# Side-chain preferences of a nanobody against a PRC-barrel protein

The nanobody covered a surface made of an exposed hydrophobic loop, neighboring strands and a helix rich in charged residues. This surface belonged to a PRC-barrel domain-containing protein from Bacteroidota.

Target sequence: MRNRKNELILSGSSINGTVVKTPRDEKIGNIKDTMIETSTGKIAYAVLEVDTGFLNLGSKYFAIPWQALSLDNHQDEVIILDVDKDKLENSPGFDKDNWPSGPQYEFINQVHTYYGFETEKPLI

Starting nanobody sequence: EVQLVESGGGLVQPGRSLTLSCAASGFTGGLAALGWYRQAPGKQRELVAAILDSRIKYADSVKGRFTISRDNAKNSIYLQMNSLRPEDTALYYCAALRVVYREEYWGQGTQVTVSS

Co-folded model of the target and the binder:
């Protein structure tokens, strides 16, 4: 994926694998996937992949609200995540064998609330 | 600030059991990844067992004999070592990873000696 200052539309296939950094240019991980709400076509959350390094347990995945991500004005193919690292480290994550499933409305609301974004109206 | 403290090592006879404990302190929250490594004299440090959230990995040499478990409320892990053999003799290290920070932490180790 290329990040251009005036890009209004991104290719879905270009987002996967994109490097995610803090505003201080510290690499956190990469976008693994984007989860789309089928009824609206909106991105419900992005999946951030962070490897486990020396423990060799594969990757830990984090659900990130799309609103917490921004395009980098200065670097092509970089997404900026501006959150406290402690907040991200302590957030619930998942692994390759335990992805969120089903309608996920409660999970999505919990993720947005955790990061301080407005929650979608509950259906119930 | 961050500390890992192992305990439970000792001298035991072959076929017996030991439980190692590792308590993590100085973290402001939970740890996603914790594990055990060991180093025998003259050998390289090797992974024994690790846990990341719900995933567990064991070295082939200990599979079926050792069990790792976790107490998230205490930021602690345990290693139950059954059917101990002389080749399990090593210095056992607790290790932790802060995944987002990409920071690894190591304890000082606890000695396990399996001998008649």
């Amino acid at each position: 994926m290329r990040n251009r200052k005036n890009e209004l539309i991104l290719s879905g296939s270009s987002i996967n694998g994109t490097v995610v950094k803090t505003p201080r240019d510290e690499k956190i991980g990469n976008i693994k996937d984007t989860m789309i709400e089928t009824s609206t076509g909106k991105i419900a959350y992005a999946v951030l992949e962070v490897d486990t390094g020396f423990l060799n347990l594969g990757s830990k995945y984090f659900a990130i609200p799309w609103q917490a991500l921004s395009l980098d004005n200065h670097q092509d193919e970089v997404i900026i995540l501006d959150v406290d690292k402690d907040k991200l480290e302590n957030s619930p994550g998942f692994d390759k064998d335990n992805w969120p499933s089903g309608p996920q409305y409660e999970f999505i609301n919990q993720v947005h609330t955790y990061y301080g974004f407005e929650t979608e109206k509950p259906l119930i | 600030e961050v500390q890992l403290v192992e305990s439970g090592g000792g001298l035991v006879q072959p076929g017996r059991s030991l439980t190692l404990s590792c308590a993590a302190s100085g973290f402001t929250g939970g740890l996603a990844a914790l594990g055990w490594y060991r180093q025998a004299p003259g050998k390289q440090r090797e992974l024994v067992a690790a846990i990341l959230d719900s995933r567990i990995k064991y070295a082939d040499s200990v599979k079926g004999r050792f069990t790792i478990s976790r107490d998230n409320a205490k930021n602690s892990i345990y290693l139950q070592m059954n059917s101990l053999r002389p080749e399990d003799t090593a210095l056992y290290y607790c290790a932790a990873l802060r995944v987002v920070y990409r920071e690894e932490y190591w304890g000082q180790g606890t000695q396990v000696t399996v001998s008649s």

On the target, the loop carried Phe54, Leu55 and Leu57, the strands Val50, Asp51, Lys60 and Phe62, and the helix Lys85, Asp86 and Glu89. Below, target residues are marked as such, and all others belong to the nanobody. Numbering is sequential along each chain and follows no antibody scheme. All structures and binding changes came from computational prediction, and none was measured.

## 1. Positions 99, 101 and 102 in CDR3

Mutating Val99 to Ile, Tyr101 to His and Arg102 to Ser left the predicted affinity of the starting design about unchanged. Ile99 reached beyond target Val50 to Thr52 and Lys60, and His101 still hydrogen-bonded to target Asp86. Ser102, however, gave up the arginine's salt bridge to target Asp51. Gains and losses may have cancelled, and the starting design remained the current lead.

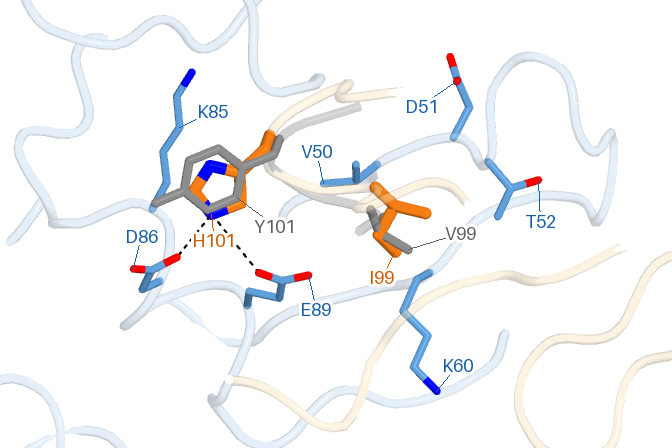
Tyr101 to His and Val99 to Ile near target Val50, Lys60 and Asp86, with old side chains gray, new ones orange and target residues blue. Dashes in these pictures mark polar contacts in a single prediction; the text follows the consensus of the predictions, so the two can differ.

## 2. Positions 53 and 98

Asp53 to Arg in CDR2, together with Arg98 to Leu in CDR3, sharply decreased predicted affinity. Asp53 had formed a salt bridge with target Lys60, and Arg98 with target Asp86. The mutant could not be placed reliably on the target, plausibly because these charge pairs were removed and an arginine would now face a lysine.

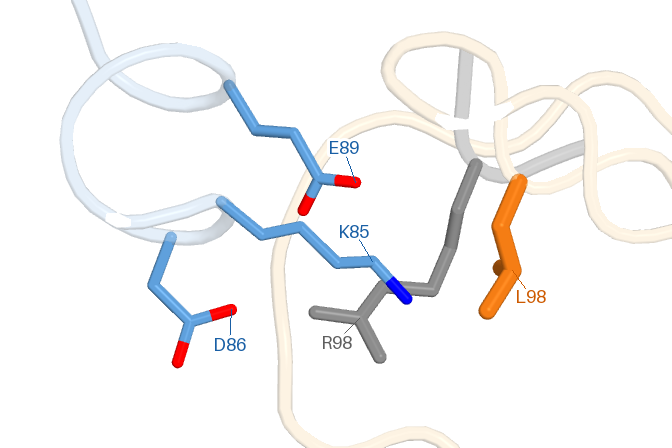
Arg98 to Leu beside target Lys85, Asp86 and Glu89.

## 3. Positions 99, 101 and 102 with phenylalanine

With Val99 to Ile, Tyr101 to Phe and Arg102 to Ser, predicted affinity decreased. Ile99 again packed more widely, and Ser102 again had no stable partner. Phe101, lacking the tyrosine hydroxyl, lost the hydrogen bonding to target Asp86 and lay against target Thr22, Ile28 and Lys85. Only this residue differed from mutant 1, suggesting that position 101 benefited from a hydrogen-bond donor facing the helix.

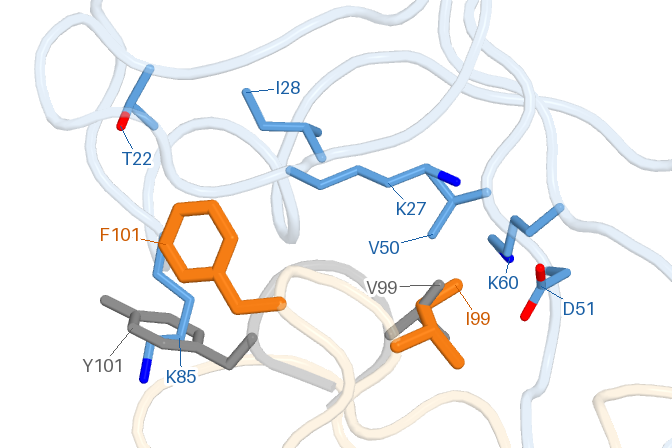
Tyr101 to Phe and Val99 to Ile with target Thr22, Ile28, Val50 and Lys85.

## 4. Positions 54 and 55 in CDR2

Ser54 to Asn and Arg55 to Asn made little difference to predicted affinity. Both positions lost contact with target Asp95, which serine had engaged through a hydrogen bond and arginine through a salt bridge. Asn55 still bonded to the backbone of target Leu57. The links to target Asp95 therefore appeared dispensable, though the mutations were not kept.

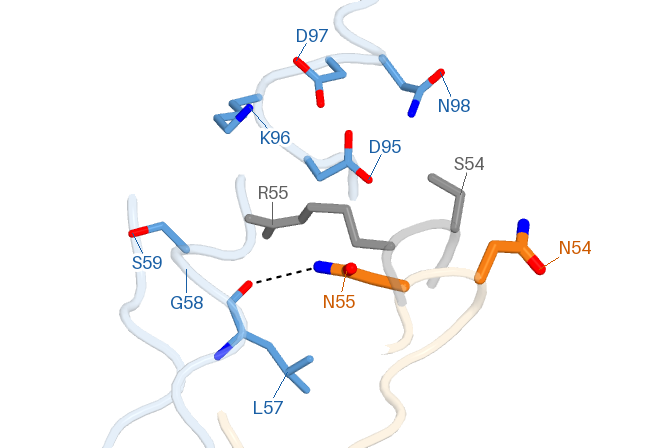
Ser54 to Asn and Arg55 to Asn near target Leu57, Ser59 and Asp95.

## 5. Positions 33, 98 and 100

Combining Ala33 to Lys, Arg98 to Asn and Val100 to Tyr caused a large decrease in predicted affinity, and no dependable binding mode emerged. Val100 had sat among target Phe62, Lys85, Leu88 and Glu89, where tyrosine may have been too bulky. Losing the Arg98 salt bridge, or bringing a charged CDR1 residue near target Leu55, could also have contributed.

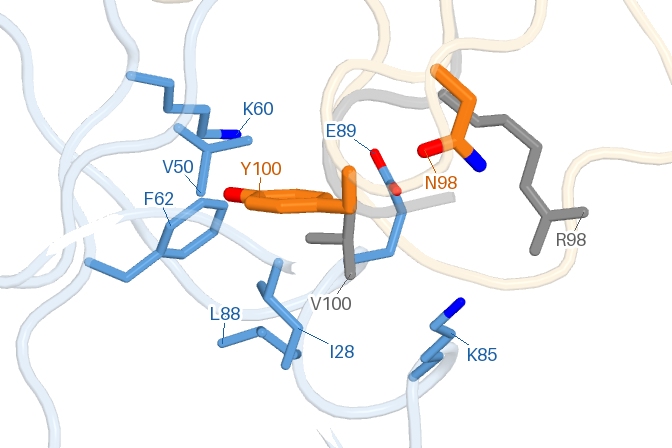
Val100 to Tyr and Arg98 to Asn, with the mutant laid onto the earlier design's pose, near target Phe62, Lys85, Leu88 and Glu89.

## 6. Position 99 in CDR3

Val99 to Ile alone increased predicted affinity. Valine had packed against target Val50, whereas isoleucine, one carbon larger, also touched target Thr52, Lys60 and Phe62 and kept the backbone hydrogen bond to target Glu89. Fuller packing against the strands probably explained the gain, which the other mutations in mutants 1 and 3 had apparently offset. This mutant became the current lead.

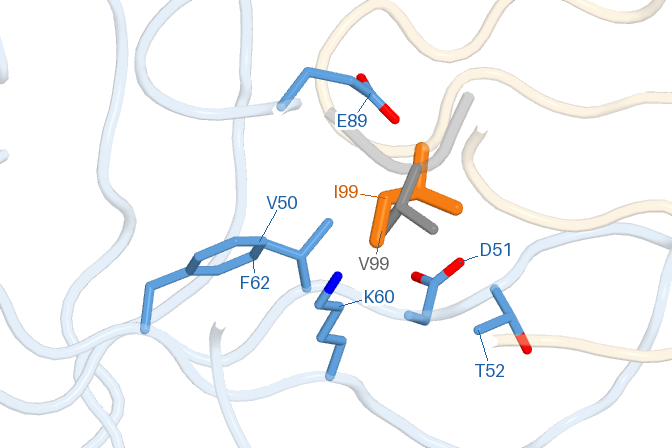
Val99 to Ile among target Val50, Thr52, Lys60 and Phe62.

## 7. Position 30 in CDR1

After Gly30 to Ser, predicted affinity stayed level with the current lead. The glycine backbone had hydrogen-bonded to target Asn90, while serine made no lasting contact. That bond seemed to contribute little, and glycine was retained.

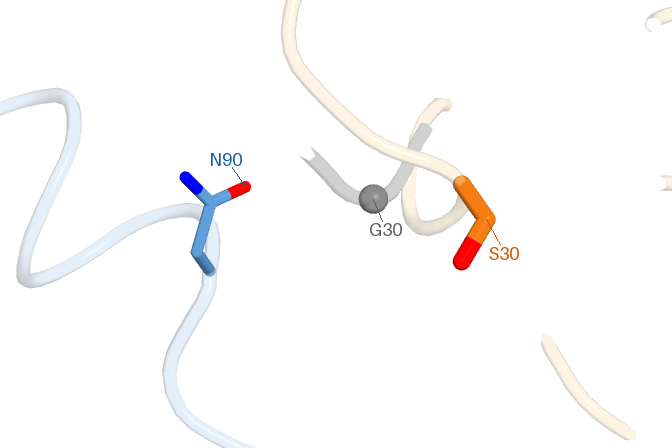
Gly30 to Ser beside target Asn90.

## 8. Position 101 in CDR3

Tyr101 to Arg had no appreciable effect on predicted affinity. Arginine still lay along target Lys85 and Asp86, and it replaced tyrosine's hydrogen bonding to that aspartate with a salt bridge. Either kind of polar partner appeared to suit the acidic side chain. Tyr101 stayed in the current lead.

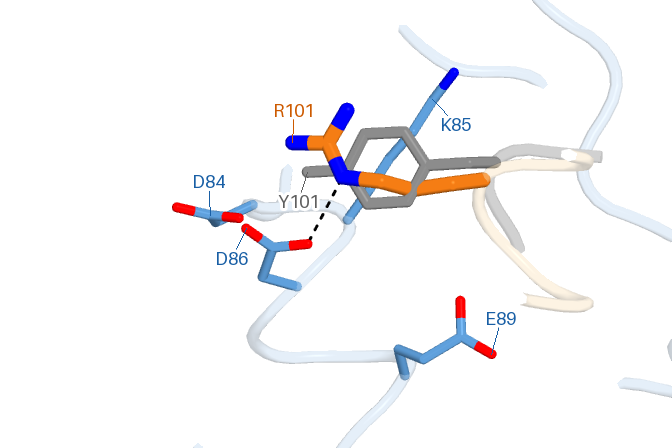
Tyr101 to Arg against target Lys85, Asp86 and Glu89.

## 9. Positions 98 and 102 in CDR3

When Arg98 to His was paired with Arg102 to Tyr, predicted affinity decreased steeply. The arginines had formed salt bridges with target Asp86 and Asp51, respectively, and the mutant's placement was uncertain. CDR3 likely needed positive charge opposite these acids, although the two mutations could not be weighed separately.

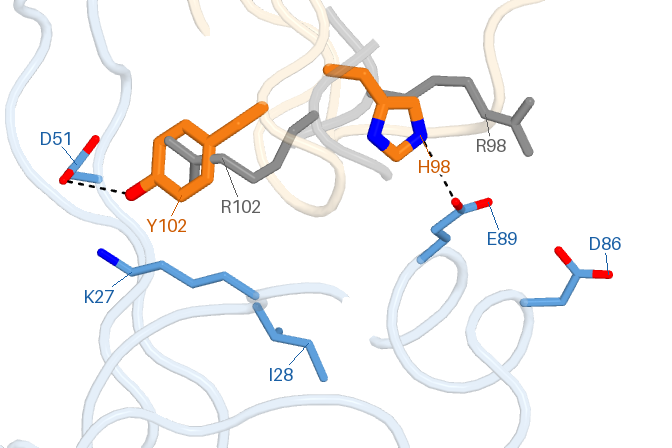
Arg98 to His and Arg102 to Tyr near target Lys27, Asp51 and Asp86.

## 10. Positions 52 and 55 in CDR2

Leu52 to Asn with Arg55 to Glu greatly decreased predicted affinity and left no trustworthy model of the complex. Leu52 had rested on target Leu57, while Arg55 had bonded to the backbone of target Leu57 and Ser59 and lain against target Asp95. Because neutral Asn55 had been tolerated, the likelier causes were an acid near target Asp95, the loss of hydrophobic Leu52, or both.

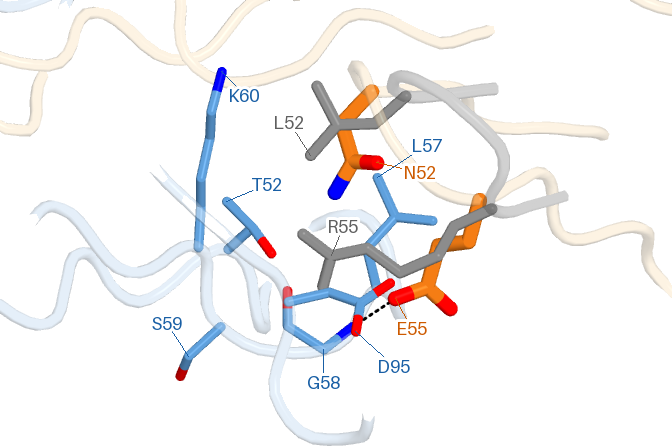
Leu52 to Asn and Arg55 to Glu near target Leu57, Ser59 and Asp95.

## 11. Positions 50 and 97

Ala50 to Ser in CDR2 and Leu97 to Tyr in CDR3 brought an increase in predicted affinity. Ser50 kept alanine's packing against target Leu55 and Leu57 and added a hydrogen bond to the backbone of target Leu55. Like leucine, Tyr97 covered target Thr52, Phe54 and Leu55, but its broader ring also reached target Gly53. Either change could have improved the fit around the loop, and both were carried into the current lead.

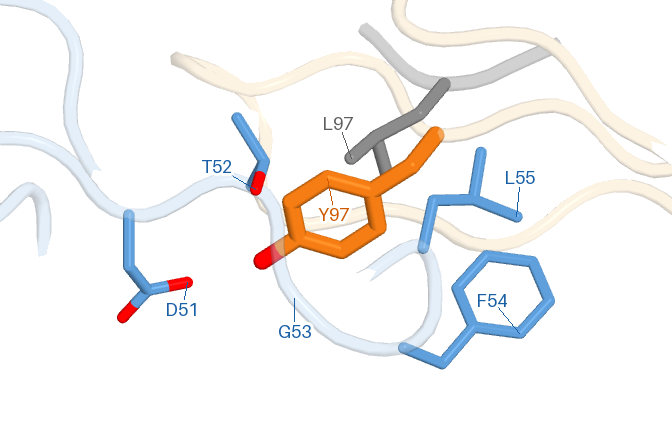
Leu97 to Tyr against target Thr52, Gly53, Phe54 and Leu55.

## 12. Positions 31 and 34 in CDR1

The mutant carrying Leu31 to Val and Leu34 to Phe roughly matched the current lead in predicted affinity and was not adopted. Leu31 had contacted target Phe62 and Glu89, whereas the shorter valine only grazed the glutamate. Position 34 hardly reached target Leu55 with either side chain. The Leu31 packing thus seemed inessential.

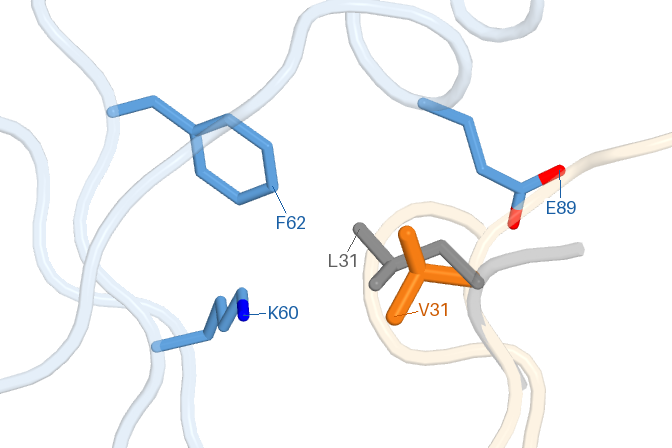
Leu31 to Val near target Lys60, Phe62 and Glu89.

## 13. Positions 50, 101 and 102

Ser50 to Ala, Tyr101 to Arg and Arg102 to Gly together decreased predicted affinity. Ala50 lost the hydrogen bond to target Leu55. Gly102 lost both the salt bridge to target Asp51 and the packing against target Lys27 and Ile28. Arg101 paired with target Asp86 but no longer lay along the helix. Since Arg101 alone had been neutral in an earlier lead, positions 50 and 102 were the more probable causes.

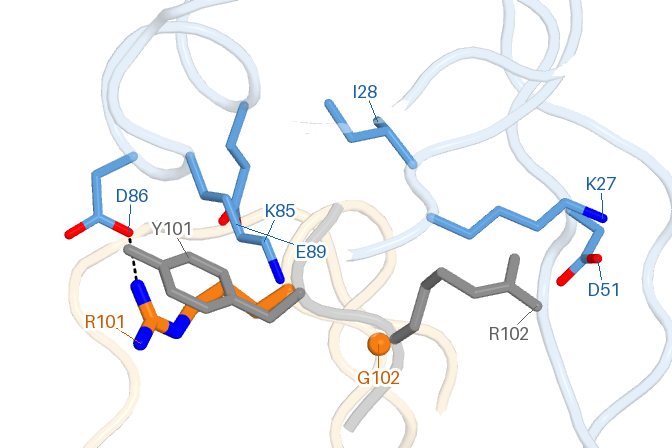
Tyr101 to Arg and Arg102 to Gly with target Lys27, Ile28, Asp51 and Asp86.

## 14. Positions 31 and 50

Leu31 to Phe plus Ser50 to Met produced a large decrease in predicted affinity. Phe31 found no stable contact, and Met50 touched target Leu57 but lost target Leu55. Framework Tyr37 also lost its packing and hydrogen bond with target Phe54. The long methionine may have pushed the loop away from the framework, though its effect was not isolated.

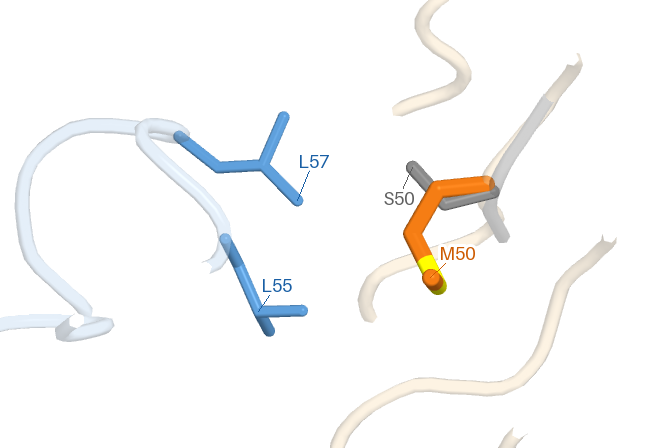
Ser50 to Met beside target Leu55 and Leu57, with the old binder laid onto the new pose.

## 15. Positions 31, 101 and 104

With Leu31 to Trp, Tyr101 to Asp and Glu104 to Ser, predicted affinity decreased markedly, and the binding mode became uncertain. Aspartate would put a negative charge beside target Asp86 and Glu89. Tryptophan might crowd the space leucine had occupied near target Phe62, and serine might be too short to reach target Phe54 as Glu104 had.

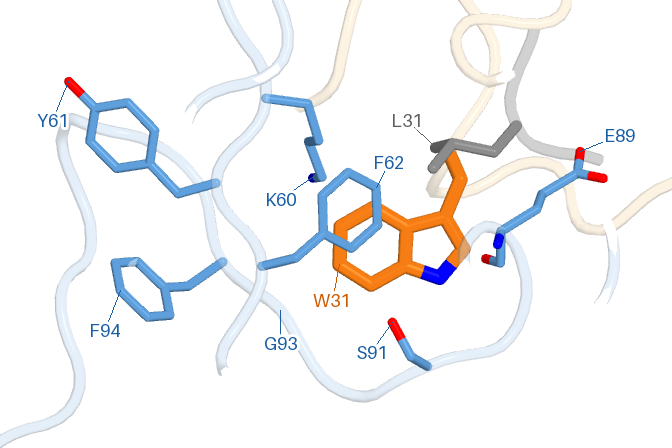
Leu31 to Trp near target Lys60, Phe62 and Glu89.

## 16. Positions 52, 53 and 102

Mutating Leu52 to Phe, Asp53 to Arg and Arg102 to Trp strongly decreased predicted affinity, with no convincing arrangement of the complex. Leu52 had only brushed the target, but Asp53 had formed a salt bridge with target Lys60, and Arg102 with target Asp51. As in mutant 2, disrupted charge pairing was a plausible cause, perhaps compounded by aromatic bulk.

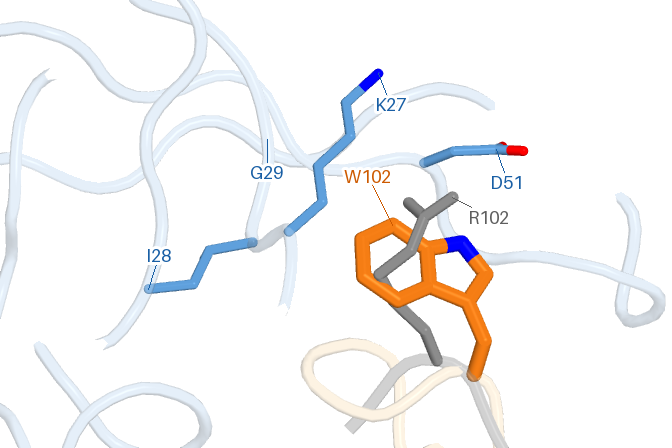
Arg102 to Trp beside target Lys27, Ile28 and Asp51.

## 17. Positions 29, 31 and 99

Gly29 to Ile, Leu31 to Val and Ile99 to Leu jointly increased predicted affinity. Leu99 kept contact with target Val50, Thr52 and Lys60 and exchanged target Phe62 for Asp51, to which Tyr97 now hydrogen-bonded. Val31 touched only target Glu89, and Ile29 had no persistent contact to explain a role. CDR3 may have settled better against the strand, but no single mutation could be credited. All three entered the current lead.

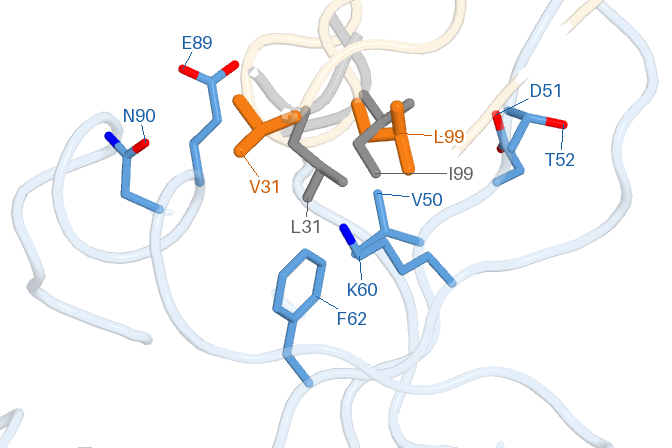
Ile99 to Leu and Leu31 to Val with target Val50, Asp51, Lys60 and Glu89.

## 18. Positions 96, 101 and 104 in CDR3

Ala96 to Ile, Tyr101 to Thr and Glu104 to Met led to a steep decrease in predicted affinity. Thr101 still touched target Lys85 but lost the hydrogen bond to target Asp86. Met104 remained against target Phe54, and Ile96 made no consistent contact. Tyr37 parted from target Phe54 and Ala33 from target Leu55, suggesting that the fit was disturbed at the loop as well as the helix.

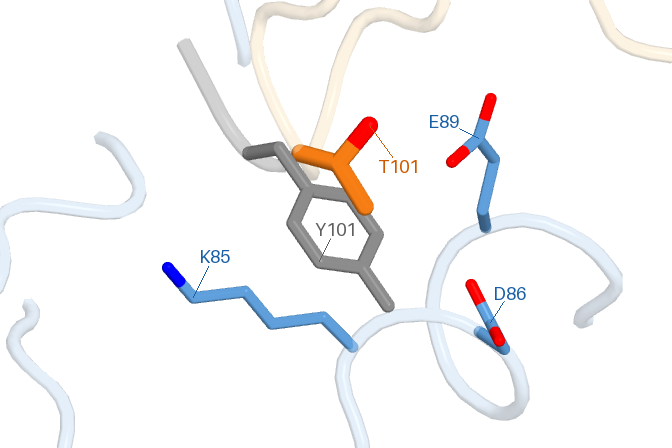
Tyr101 to Thr near target Lys85, Asp86 and Glu89.

## The best design and the target's preferences

Mutant 17 was the best overall, with a confidently modelled interface and a predicted affinity far above that of the start. It differed from the start by Gly29 to Ile, Leu31 to Val, Ala50 to Ser, Leu97 to Tyr and Val99 to Leu.

Final sequence: EVQLVESGGGLVQPGRSLTLSCAASGFTIGVAALGWYRQAPGKQRELVASILDSRIKYADSVKGRFTISRDNAKNSIYLQMNSLRPEDTALYYCAAYRLVYREEYWGQGTQVTVSS

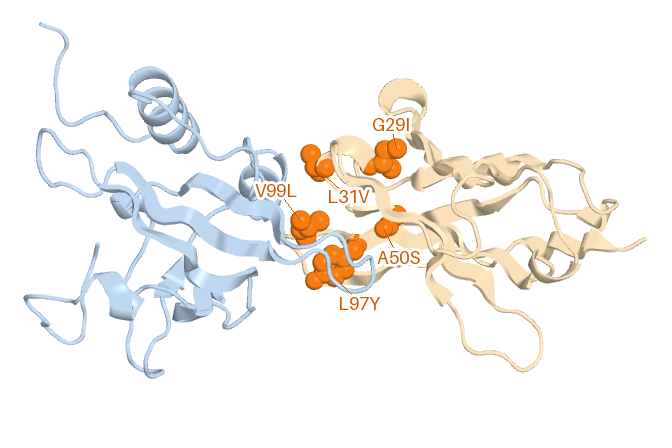
The final complex, with the target pale blue, the nanobody pale orange and side chains that differ from the start as orange spheres.

The predictions favored enclosing target Phe54 with aromatic Tyr37, Tyr97 and Trp106, supported by Ala95 and Glu104. Beside target Leu55, they favored a small residue at position 50, where serine could bond to the loop backbone. Against the strands and helix, the best designs had isoleucine or leucine at 99 and kept a compact valine at 100.

Around this hydrophobic core, the predictions favored complementary charges: Asp53 opposite target Lys60, Arg98 opposite target Asp86 and Glu89, and Arg102 opposite target Asp51. Position 101 was best served by a donor able to reach target Asp86, such as tyrosine or arginine. Contacts with target Asn90 and Asp95 appeared optional.

The changes to avoid were inferred mostly from combined mutations, so each is less certain on its own. The predictions disfavored reversing the charge at 53 or 55, replacing Arg98 or Arg102, adding bulk at 31, 50 or 100, and placing an acidic, short or nonpolar side chain at 101.